User: Here are the target, the putative carbohydrate-binding module of a bacterial glycosyl hydrolase family 98 protein, and an antibody Fv.

Target: MGVISKSWGSQSQIIGSGDGYVTLSGTTESYSSDVDLETNGYEGAHVTVEMDYDSSPTDEVNIKLYGSLDGSNYDDTPIWQMQGNHDVDPQQLSFVVKDLAHFRIGVVQTGSTDSHDVRAYCQPWRYNSA

Starting Fv: VH: QVQLKESGPGLVAPSQSLSITCTVSGFSLTRYGVHWVRQPPGKGLEWLGMMYKNDVTVYNSALKSRLSISKDNSKSQVFLKMNSLQTDDTAMYYCASPGKKGNLIFEYWGQGTSVTVSS VL: DIVMTQSPSSLAMSVGQKVTMNCKSSQSLVSSHSGENKLAWYQQKPGQSPKLLIYFASNRDSGVPDRFIGSGSGTDFTLTISSVEAEDLADYFCQQALEFPATFGGGTKVEIK

Folding the sequences together gives this model.
């Protein structure tokens, strides 16, 4: 019986670029790049989402998870979602994605009058075979 | 202590452009947004537009084609430019800033600057 | 755009009398996200800038005297001055803070006899 070990892939920024933020405006949802867990045999990913909130906030950021079998056709309804807390500013949230071929996250404001800044990072992982 | 102060040309000819400067103190433009509101003589208030701390702008759609808002964070100044002035653009022009109660609740107001558009 | 309608356009009162003014919006000001009524009231004394009195329909801003009472919900709102004072001579404006563009009522002018 071989020893099962675990390894991490490269960390990447999936919302924003160059450690910069995406600025949210209105209630238009912004999506991350595709996260491909299939091609390199990844089983899951650690996702971190970071909010730099509006200084006069009345609304929150919703974070939504969408799956895909092919990295082009995503779920219409999120598998899962959570909401930030603008009283914790800046805020960092993390969650785990497991057992999907591809996914992306969506970020959207719960109201139209704030402008929150968001960025996100992802690091996939897999078990190595013995 | 938060303060805002407008500075403008006073008198402008029709068809010309208006430029007004809002100078802020007691807070940083990297932390708070600024709104522009005008009031024609003896009339009510009209919201013109705003700039968030992150430089995103929102304009009143009725005036959007004629308005431009910009800022200089290092000088603590926000600028309103309005093109193609007509006599009905005569008004007191205010800059205002939200506090902690939300972006459309104007907790702080400048003293206003009077602009008259006449031949 | 949300239309804000105020009544009356003007009124005159003696010191100590109760003043009531109304504000009606063309649609509900209840935020579907927070449940708050996104309505503000401003006072503008002659020759001065507007000053925030009431936010979220009923909350007094810091330093606003207790005689200023905001009430109402949905589309119908009221500002009451329970016992008017000479210094309350002003125009009073309601404003919806629910969505862009921010819109104001036409105002109520309060005069003191």
């Amino acid at each position: 019986m071989g020893v099962i070990s675990k390894s991490w892939g490269s960390q990447s920024q999936i919302i924003g670029s160059g450690d910069g933020y995406v600025t949210l405006s209105g209630t238009t949802e912004s999506y991350s790049s595709d996260v491909d867990l299939e091609t390199n045999g990844y089983e899951g990913a650690h996702v971190t989402v970071e909010m730099d909130y509006d200084s006069s906030p009345t609304d929150e950021v919703n974070i939504k998870l969408y799956g895909s079998l092919d990295g082009s056709n995503y779920d219409d309804t999120p598998i899962w979602q959570m909401q930030g807390n603008h009283d914790v500013d800046p805020q960092q949230l993390s969650f785990v994605v497991k057992d999907l071929a591809h996914f992306r996250i969506g970020v959207v404001q719960t109201g139209s009058t704030d402008s929150h800044d968001v960025r996100a990072y992802c690091q996939p992982w897999r078990y190595n075979s013995a | 202590q938060v303060q805002l102060k407008e500075s403008g040309p006073g008198l402008v000819a029709p068809s010309q452009s208006l430029s007004i400067t809002c100078t802020v103190s007691g807070f940083s433009l990297t932390r708070y947004g600024v709104h522009w509101v005008r009031q024609p003589p003896g009339k009510g208030l009209e919201w013109l537009g705003m700039m968030y701390k992150n430089d995103v702008t929102v304009y009143n759609s009725a005036l959007k084609s004629r308005l431009s808002i910009s800022k200089d964070n290092s000088k603590s100044q926000v600028f309103l430019k309005m093109n193609s002035l007509q006599t009905d653009d005569t008004a007191m022009y205010y800059c205002a800033s939200p506090g902690k109660k939300g972006n459309l609740i104007f907790e702080y107001w400048g003293q206003g600057t009077s602009v008259t558009v006449s031949s | 755009d949300i239309v804000m309608t105020q009544s009356p356009s003007s009124l005159a009162m003696s010191v100590g009398q109760k003043v009531t003014m109304n504000c009606k919006s063309s649609q509900s000001l209840v935020s579907s996200h927070s449940g708050e009524n996104k309505l503000a009231w401003y006072q503008q004394k002659p020759g001065q800038s507007p000053k925030l009195l009431i936010y979220f329909a009923s909350n007094r801003d810091s330093g606003v005297p207790d005689r200023f009472i905001g009430s109402g919900s949905g589309t119908d709102f009221t500002l009451t001055i329970s016992s008017v004072e000479a210094e309350d001579l002003a125009d009073y404006f309601c404003q919806q803070a629910l969505e862009f563009p921010a819109t104001f009522g036409g105002g109520t002018k309060v005069e003191i006899k």

Where do they meet?

Advisor: Mostly on polar, acidic target loops, around D54 to T58 and T110 to S115, with strand residues D52 and D117 alongside. Numbering is sequential along each chain. All structures and binding effects here are computed, and none is measured.

User: For a first step, is heavy-chain R31S with Y52D worth synthesizing for tighter binding?

Advisor: No, it is predicted to bind far worse. In CDR-H1, R31's backbone hydrogen-bonds to target S55. In CDR-H2, Y52 lies against target T113, D114 and S115 and bonds to the T113 backbone. The variant has no reliable placement, so its contacts cannot be read, though aspartate beside D114 plausibly brings repulsion.

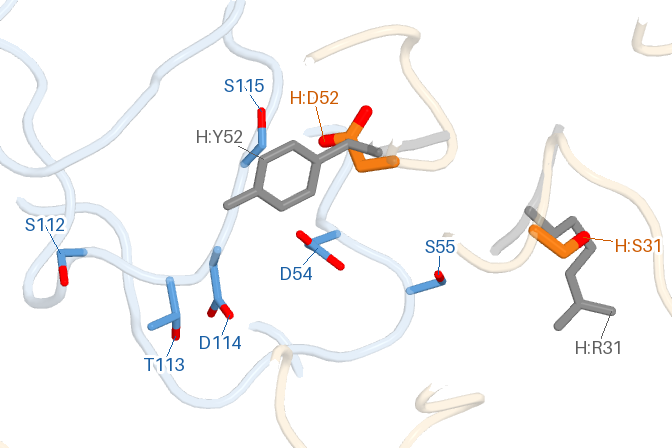
Heavy-chain R31S and Y52D overlaid on the earlier pose near target S55 and T113 to S115, with old side chains gray, new ones orange and target residues blue. Only one of the repeated predictions is pictured each time, with dashes for its possible hydrogen bonds; the text goes by what most predictions agree on, which may be fewer bonds.

User: What do heavy-chain K53R and light-chain H33Y do to affinity?

Advisor: They raise predicted affinity, making this the current lead. Heavy-chain K53 has a salt bridge to target D52 and a bond to the Y53 backbone. Arginine's broader charged tip keeps both, adding a bridge to D117 and bonds to the D52 and S115 backbones. In CDR-L1, tyrosine gives up histidine's bond to the target T110 backbone but rests against D59 and E60 as well as T110. Either swap could supply the gain.

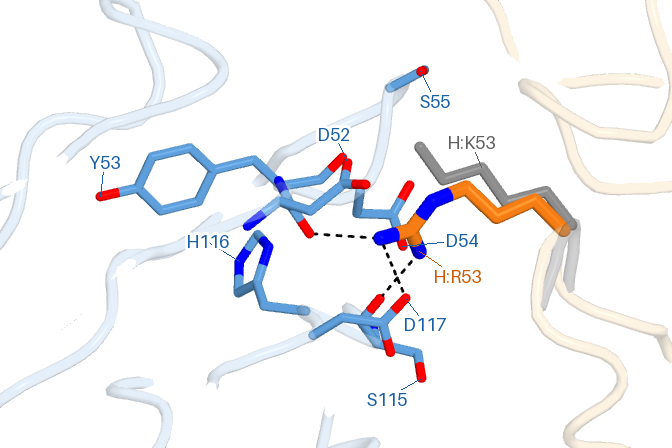
Heavy-chain K53R near target D52, Y53, S115 and D117.

User: Briefly, how does heavy-chain N103L change binding?

Advisor: It severely erodes modelled binding. This CDR-H3 asparagine hydrogen-bonds to target D54, D114 and the backbones of S56 and T113, linking two loops. Leucine's side chain cannot form hydrogen bonds, which probably explains why no dependable pose emerges.

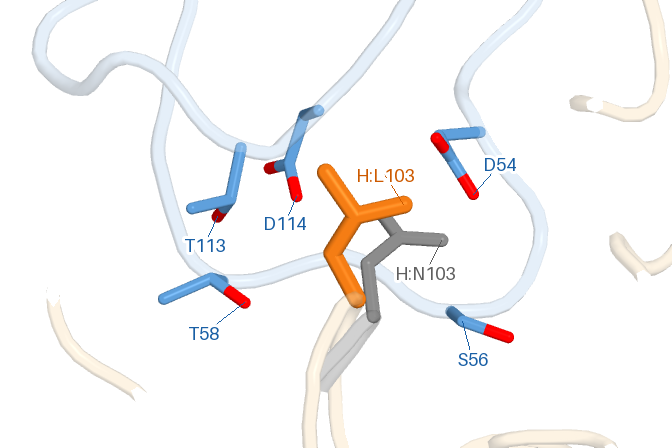
Heavy-chain N103L overlaid on the earlier pose near target D54, S56, T113 and D114.

User: Is heavy-chain Y32N with light-chain S31H worth making?

Advisor: Likely yes: predicted binding improves, and both swaps join the current lead. Heavy-chain Y32 rests on target S55, which asparagine only grazes. Light-chain S31 has no stable contact, while histidine reaches far enough to hydrogen-bond to target D59. That bond may help, but neither swap is tried alone.

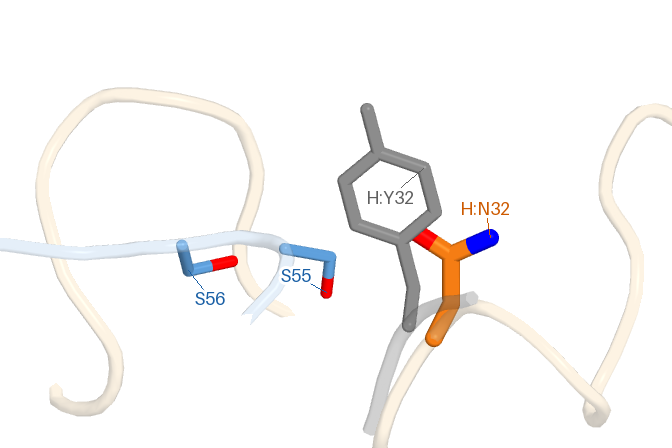
Heavy-chain Y32N beside target S55 and S56.

User: What does light-chain L98N do to affinity?

Advisor: It raises computed affinity and is carried forward. Both residues at this CDR-L3 position merely brush target S112 and T113. Elsewhere, light-chain K38 gains a hydrogen bond to target T58 and heavy-chain N54 settles against T23, so the benefit may be indirect.

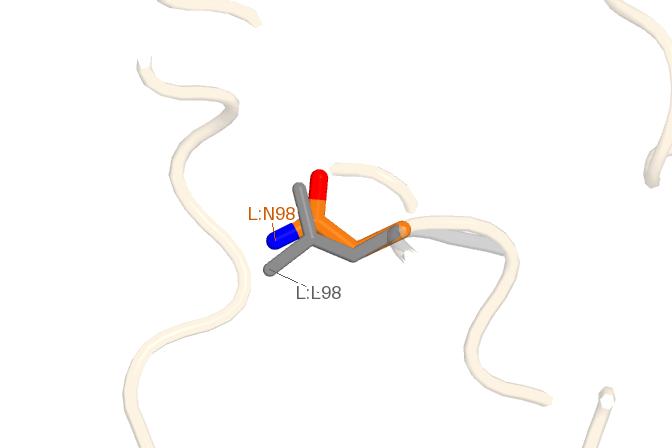
Light-chain L98N, with no target residue close enough to draw.

User: How do heavy-chain V56I and light-chain F100L change binding?

Advisor: They sharply weaken it in the prediction. Isoleucine touches target T23 as valine does. Leucine in CDR-L3 keeps phenylalanine's contact with target T113 and adds a backbone bond to S112. However, heavy-chain R31 and R53 lose bonds to the target backbone, and N54 leaves T23. The altered shapes may unsettle the fit, with the blame unassigned.

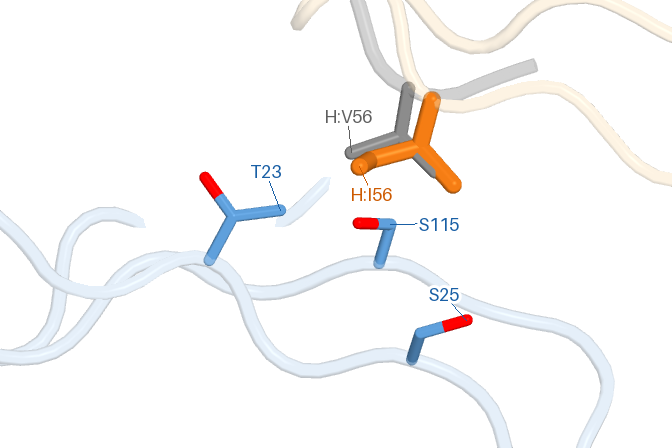
Heavy-chain V56I near target T23, S25 and S115.

User: Is light-chain S34D worth synthesizing?

Advisor: Probably not; predicted binding looks unchanged, so the current lead stays. Serine and aspartate both sit at the rim, scarcely reaching target T58. Heavy-chain N103 loses bonds to target D54 and S56, with no apparent cost.

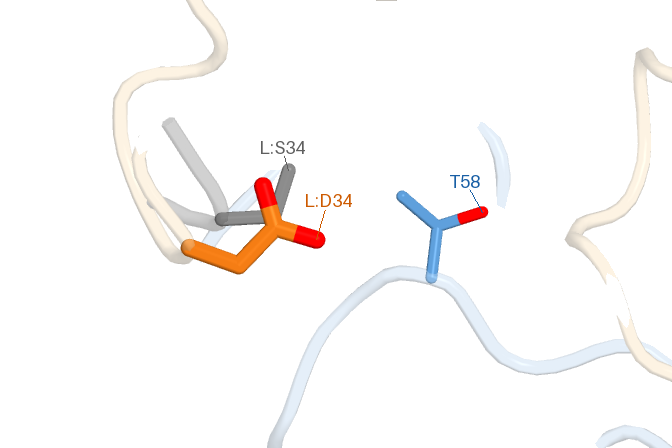
Light-chain S34D beside target T58.

User: What does light-chain Y33Q do to affinity?

Advisor: It lowers expected affinity. In the current lead, Y33 lies across target E60, Q83 and T110 and hydrogen-bonds to Q83. Glutamine keeps that bond and the T110 contact but loses the other packing, suggesting that the ring's broad face matters. Light-chain K38 also loses its bond to target T58.

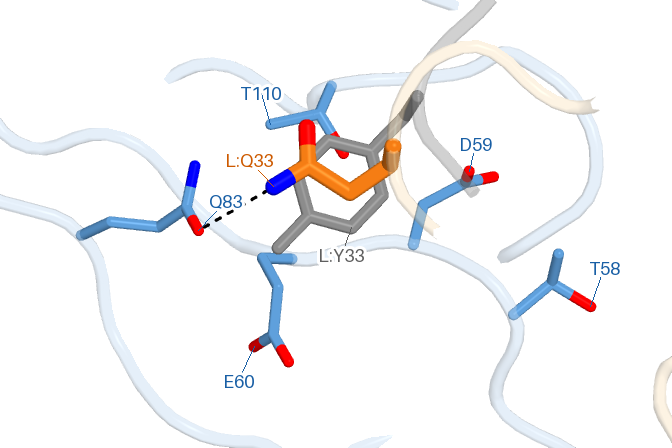
Light-chain Y33Q near target E60, Q83 and T110.

User: And how does light-chain Y33S change binding?

Advisor: It erodes predicted binding. Serine has a hydroxyl but seems too short to use it here: none of tyrosine's contacts persists, and the bond from light-chain K38 to target T58 goes again.

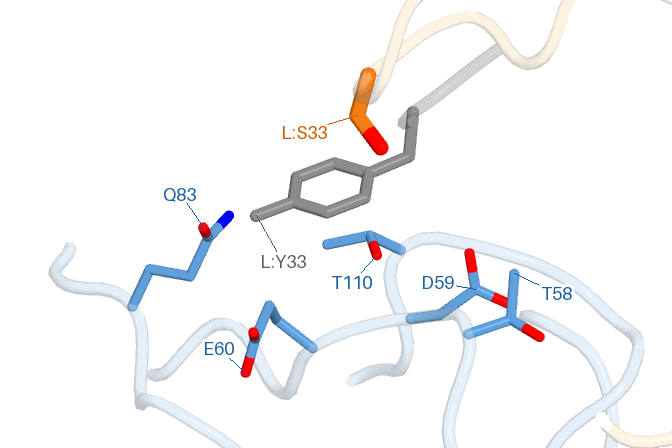
Light-chain Y33S near target E60, Q83 and T110.

User: Would light-chain F100Y be worth making?

Advisor: No, it is expected to bind much worse. Either ring sits on target T113, but with tyrosine present, heavy-chain Y52 stops packing against T113 and D114, and heavy-chain N54 loses its bond to S115. The added hydroxyl may disturb a snug junction between the antibody chains.

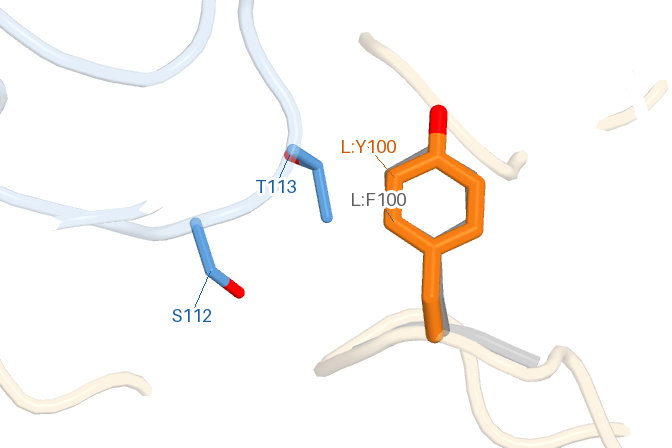
Light-chain F100Y beside target S112 and T113.

User: What do heavy-chain Y52D and light-chain S34N do to affinity?

Advisor: They lower modelled affinity steeply. Aspartate bonds to target S115 but gives up tyrosine's packing along T113 to S115 and its T113 backbone bond. Neighbouring heavy-chain N54 loses contact with target T23 and S115. Light-chain N34 lacks even serine's faint touch on T58. The missing ring is the likelier cause, though it is not isolated.

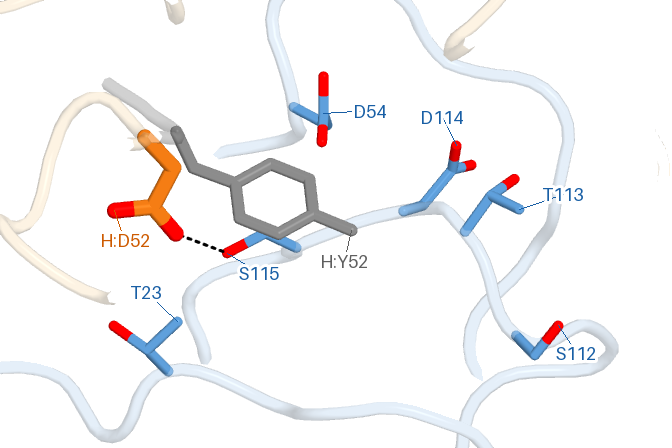
Heavy-chain Y52D near target T113, D114 and S115.

User: How do heavy-chain Y52Q and L104I change binding?

Advisor: Predicted binding falls a long way. Glutamine contacts only target S115, while isoleucine stays on T113 as leucine does. Heavy-chain N103 loses bonds to target S56 and D114. Since glutamine is neutral, charge alone seems an insufficient explanation at position 52, although L104I may contribute.

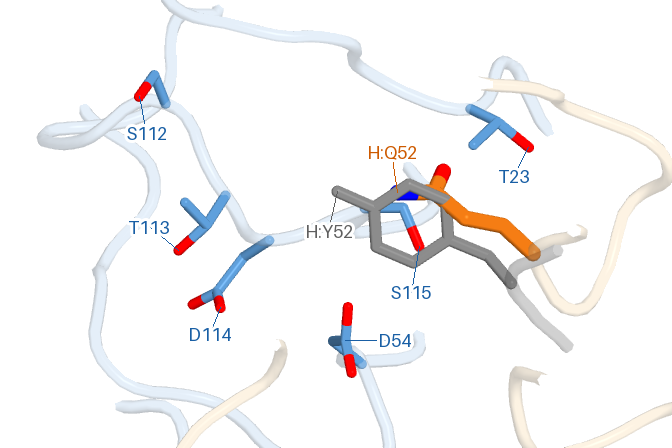
Heavy-chain Y52Q near target T113, D114 and S115.

User: Is heavy-chain N32H with N103S worth synthesizing?

Advisor: No, the prediction is for weaker binding. Histidine packs against and bonds to target S55, which N32 hardly reaches. Serine at 103 still bonds to target S56, T113 and D114 and adds T58, but loses D54, while light-chain K38 lets go of T58. A small polar residue may preserve part of asparagine's role, but the two swaps cannot be separated.

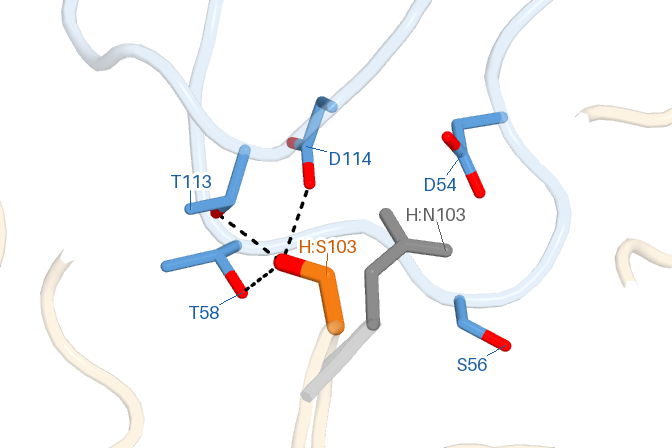
Heavy-chain N103S near target D54, S56, T58, T113 and D114.

User: What does light-chain Y33I do to affinity?

Advisor: It greatly lowers computed affinity. Of tyrosine's target partners, isoleucine keeps only T110, and neighbouring light-chain H31 no longer packs on T58. A branched, nonpolar side chain probably fits this polar patch poorly, though the contacts do not settle why it costs more than serine.

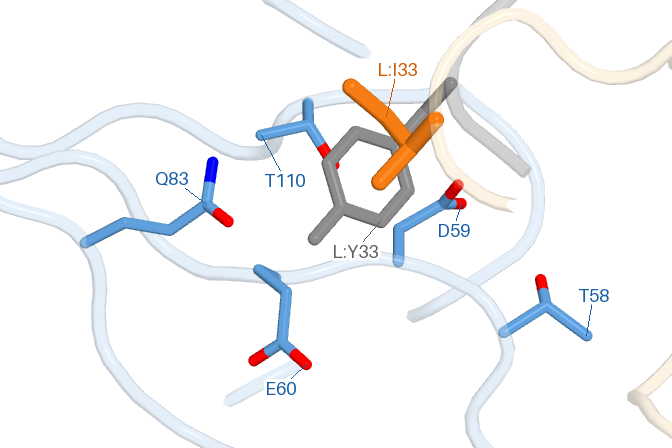
Light-chain Y33I near target E60, Q83 and T110.

User: How do light-chain K38R and N98T change binding?

Advisor: They weaken modelled binding. Arginine leans on target T58 without lysine's hydrogen bond, and threonine, like asparagine, only skims S112 and T113. Light-chain H31 also loses its packing on T58. The lost bond may matter, but either swap could be responsible.

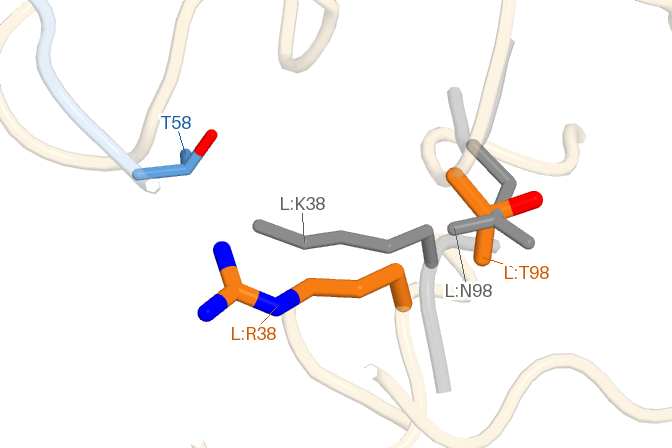
Light-chain K38R and N98T, with target T58.

User: Is heavy-chain G102S worth making?

Advisor: No, it is predicted to bind worse. Neither residue does more than graze target S56 and T58, yet heavy-chain R31, heavy-chain N54 and light-chain H31 each lose a contact. Glycine may allow a CDR-H3 backbone shape that serine resists.

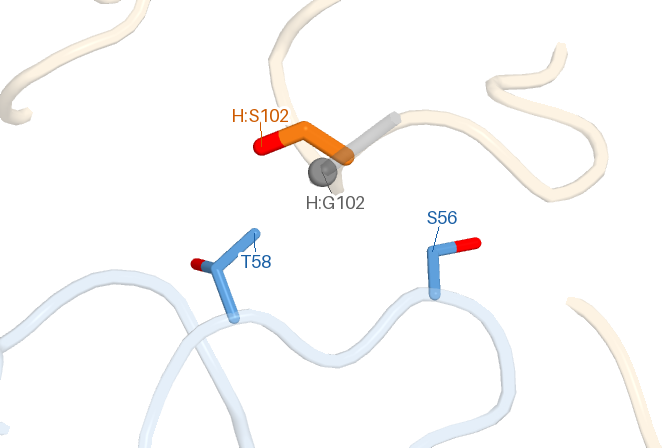
Heavy-chain G102S beside target S56 and T58.

User: Which design comes out best overall?

Advisor: The one with heavy-chain Y32N and K53R and light-chain S31H, H33Y and L98N. It is predicted to bind far better than the start, with a confidently modelled interface.

Final Fv: VH: QVQLKESGPGLVAPSQSLSITCTVSGFSLTRNGVHWVRQPPGKGLEWLGMMYRNDVTVYNSALKSRLSISKDNSKSQVFLKMNSLQTDDTAMYYCASPGKKGNLIFEYWGQGTSVTVSS VL: DIVMTQSPSSLAMSVGQKVTMNCKSSQSLVHSYSGENKLAWYQQKPGQSPKLLIYFASNRDSGVPDRFIGSGSGTDFTLTISSVEAEDLADYFCQQANEFPATFGGGTKVEIK

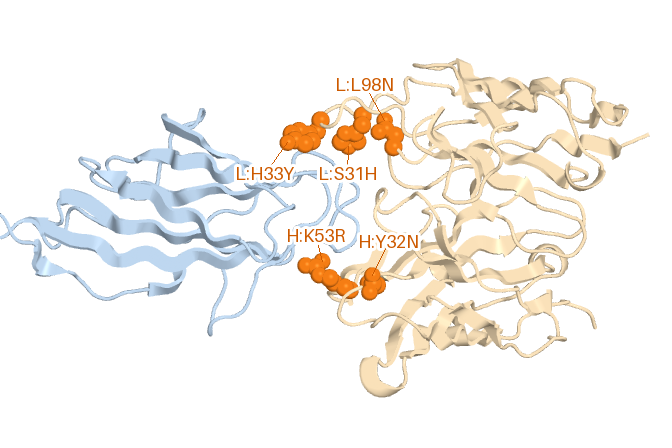
The final complex, with the target pale blue, the binder pale orange and side chains that differ from the start as orange spheres.

User: So what does this target want from a binder?

Advisor: The predictions favor positive charge and hydrogen bonding at its acidic residues. Heavy-chain R53 bridges target D52 and D117, heavy-chain R31 pairs with D52 and D89, and heavy-chain N54 bonds to S115 and D117. Heavy-chain N103 ties two target loops together through D54 and D114, with glycine preferred just before it.

They also favor aromatic rings along the loops: heavy-chain Y52 and light-chain F100 around target T113, and light-chain Y33 across E60, Q83 and T110. Light-chain H31 and K38 supply polar contacts to target D59 and T58, while light-chain N98 seems to help indirectly.

The changes to avoid, on these predictions, are replacing those rings with nonaromatic side chains, adding a hydroxyl at light-chain 100, and putting leucine at heavy-chain 103. The evidence for heavy-chain Y52 and R53 comes from paired swaps, so their individual contributions remain less certain.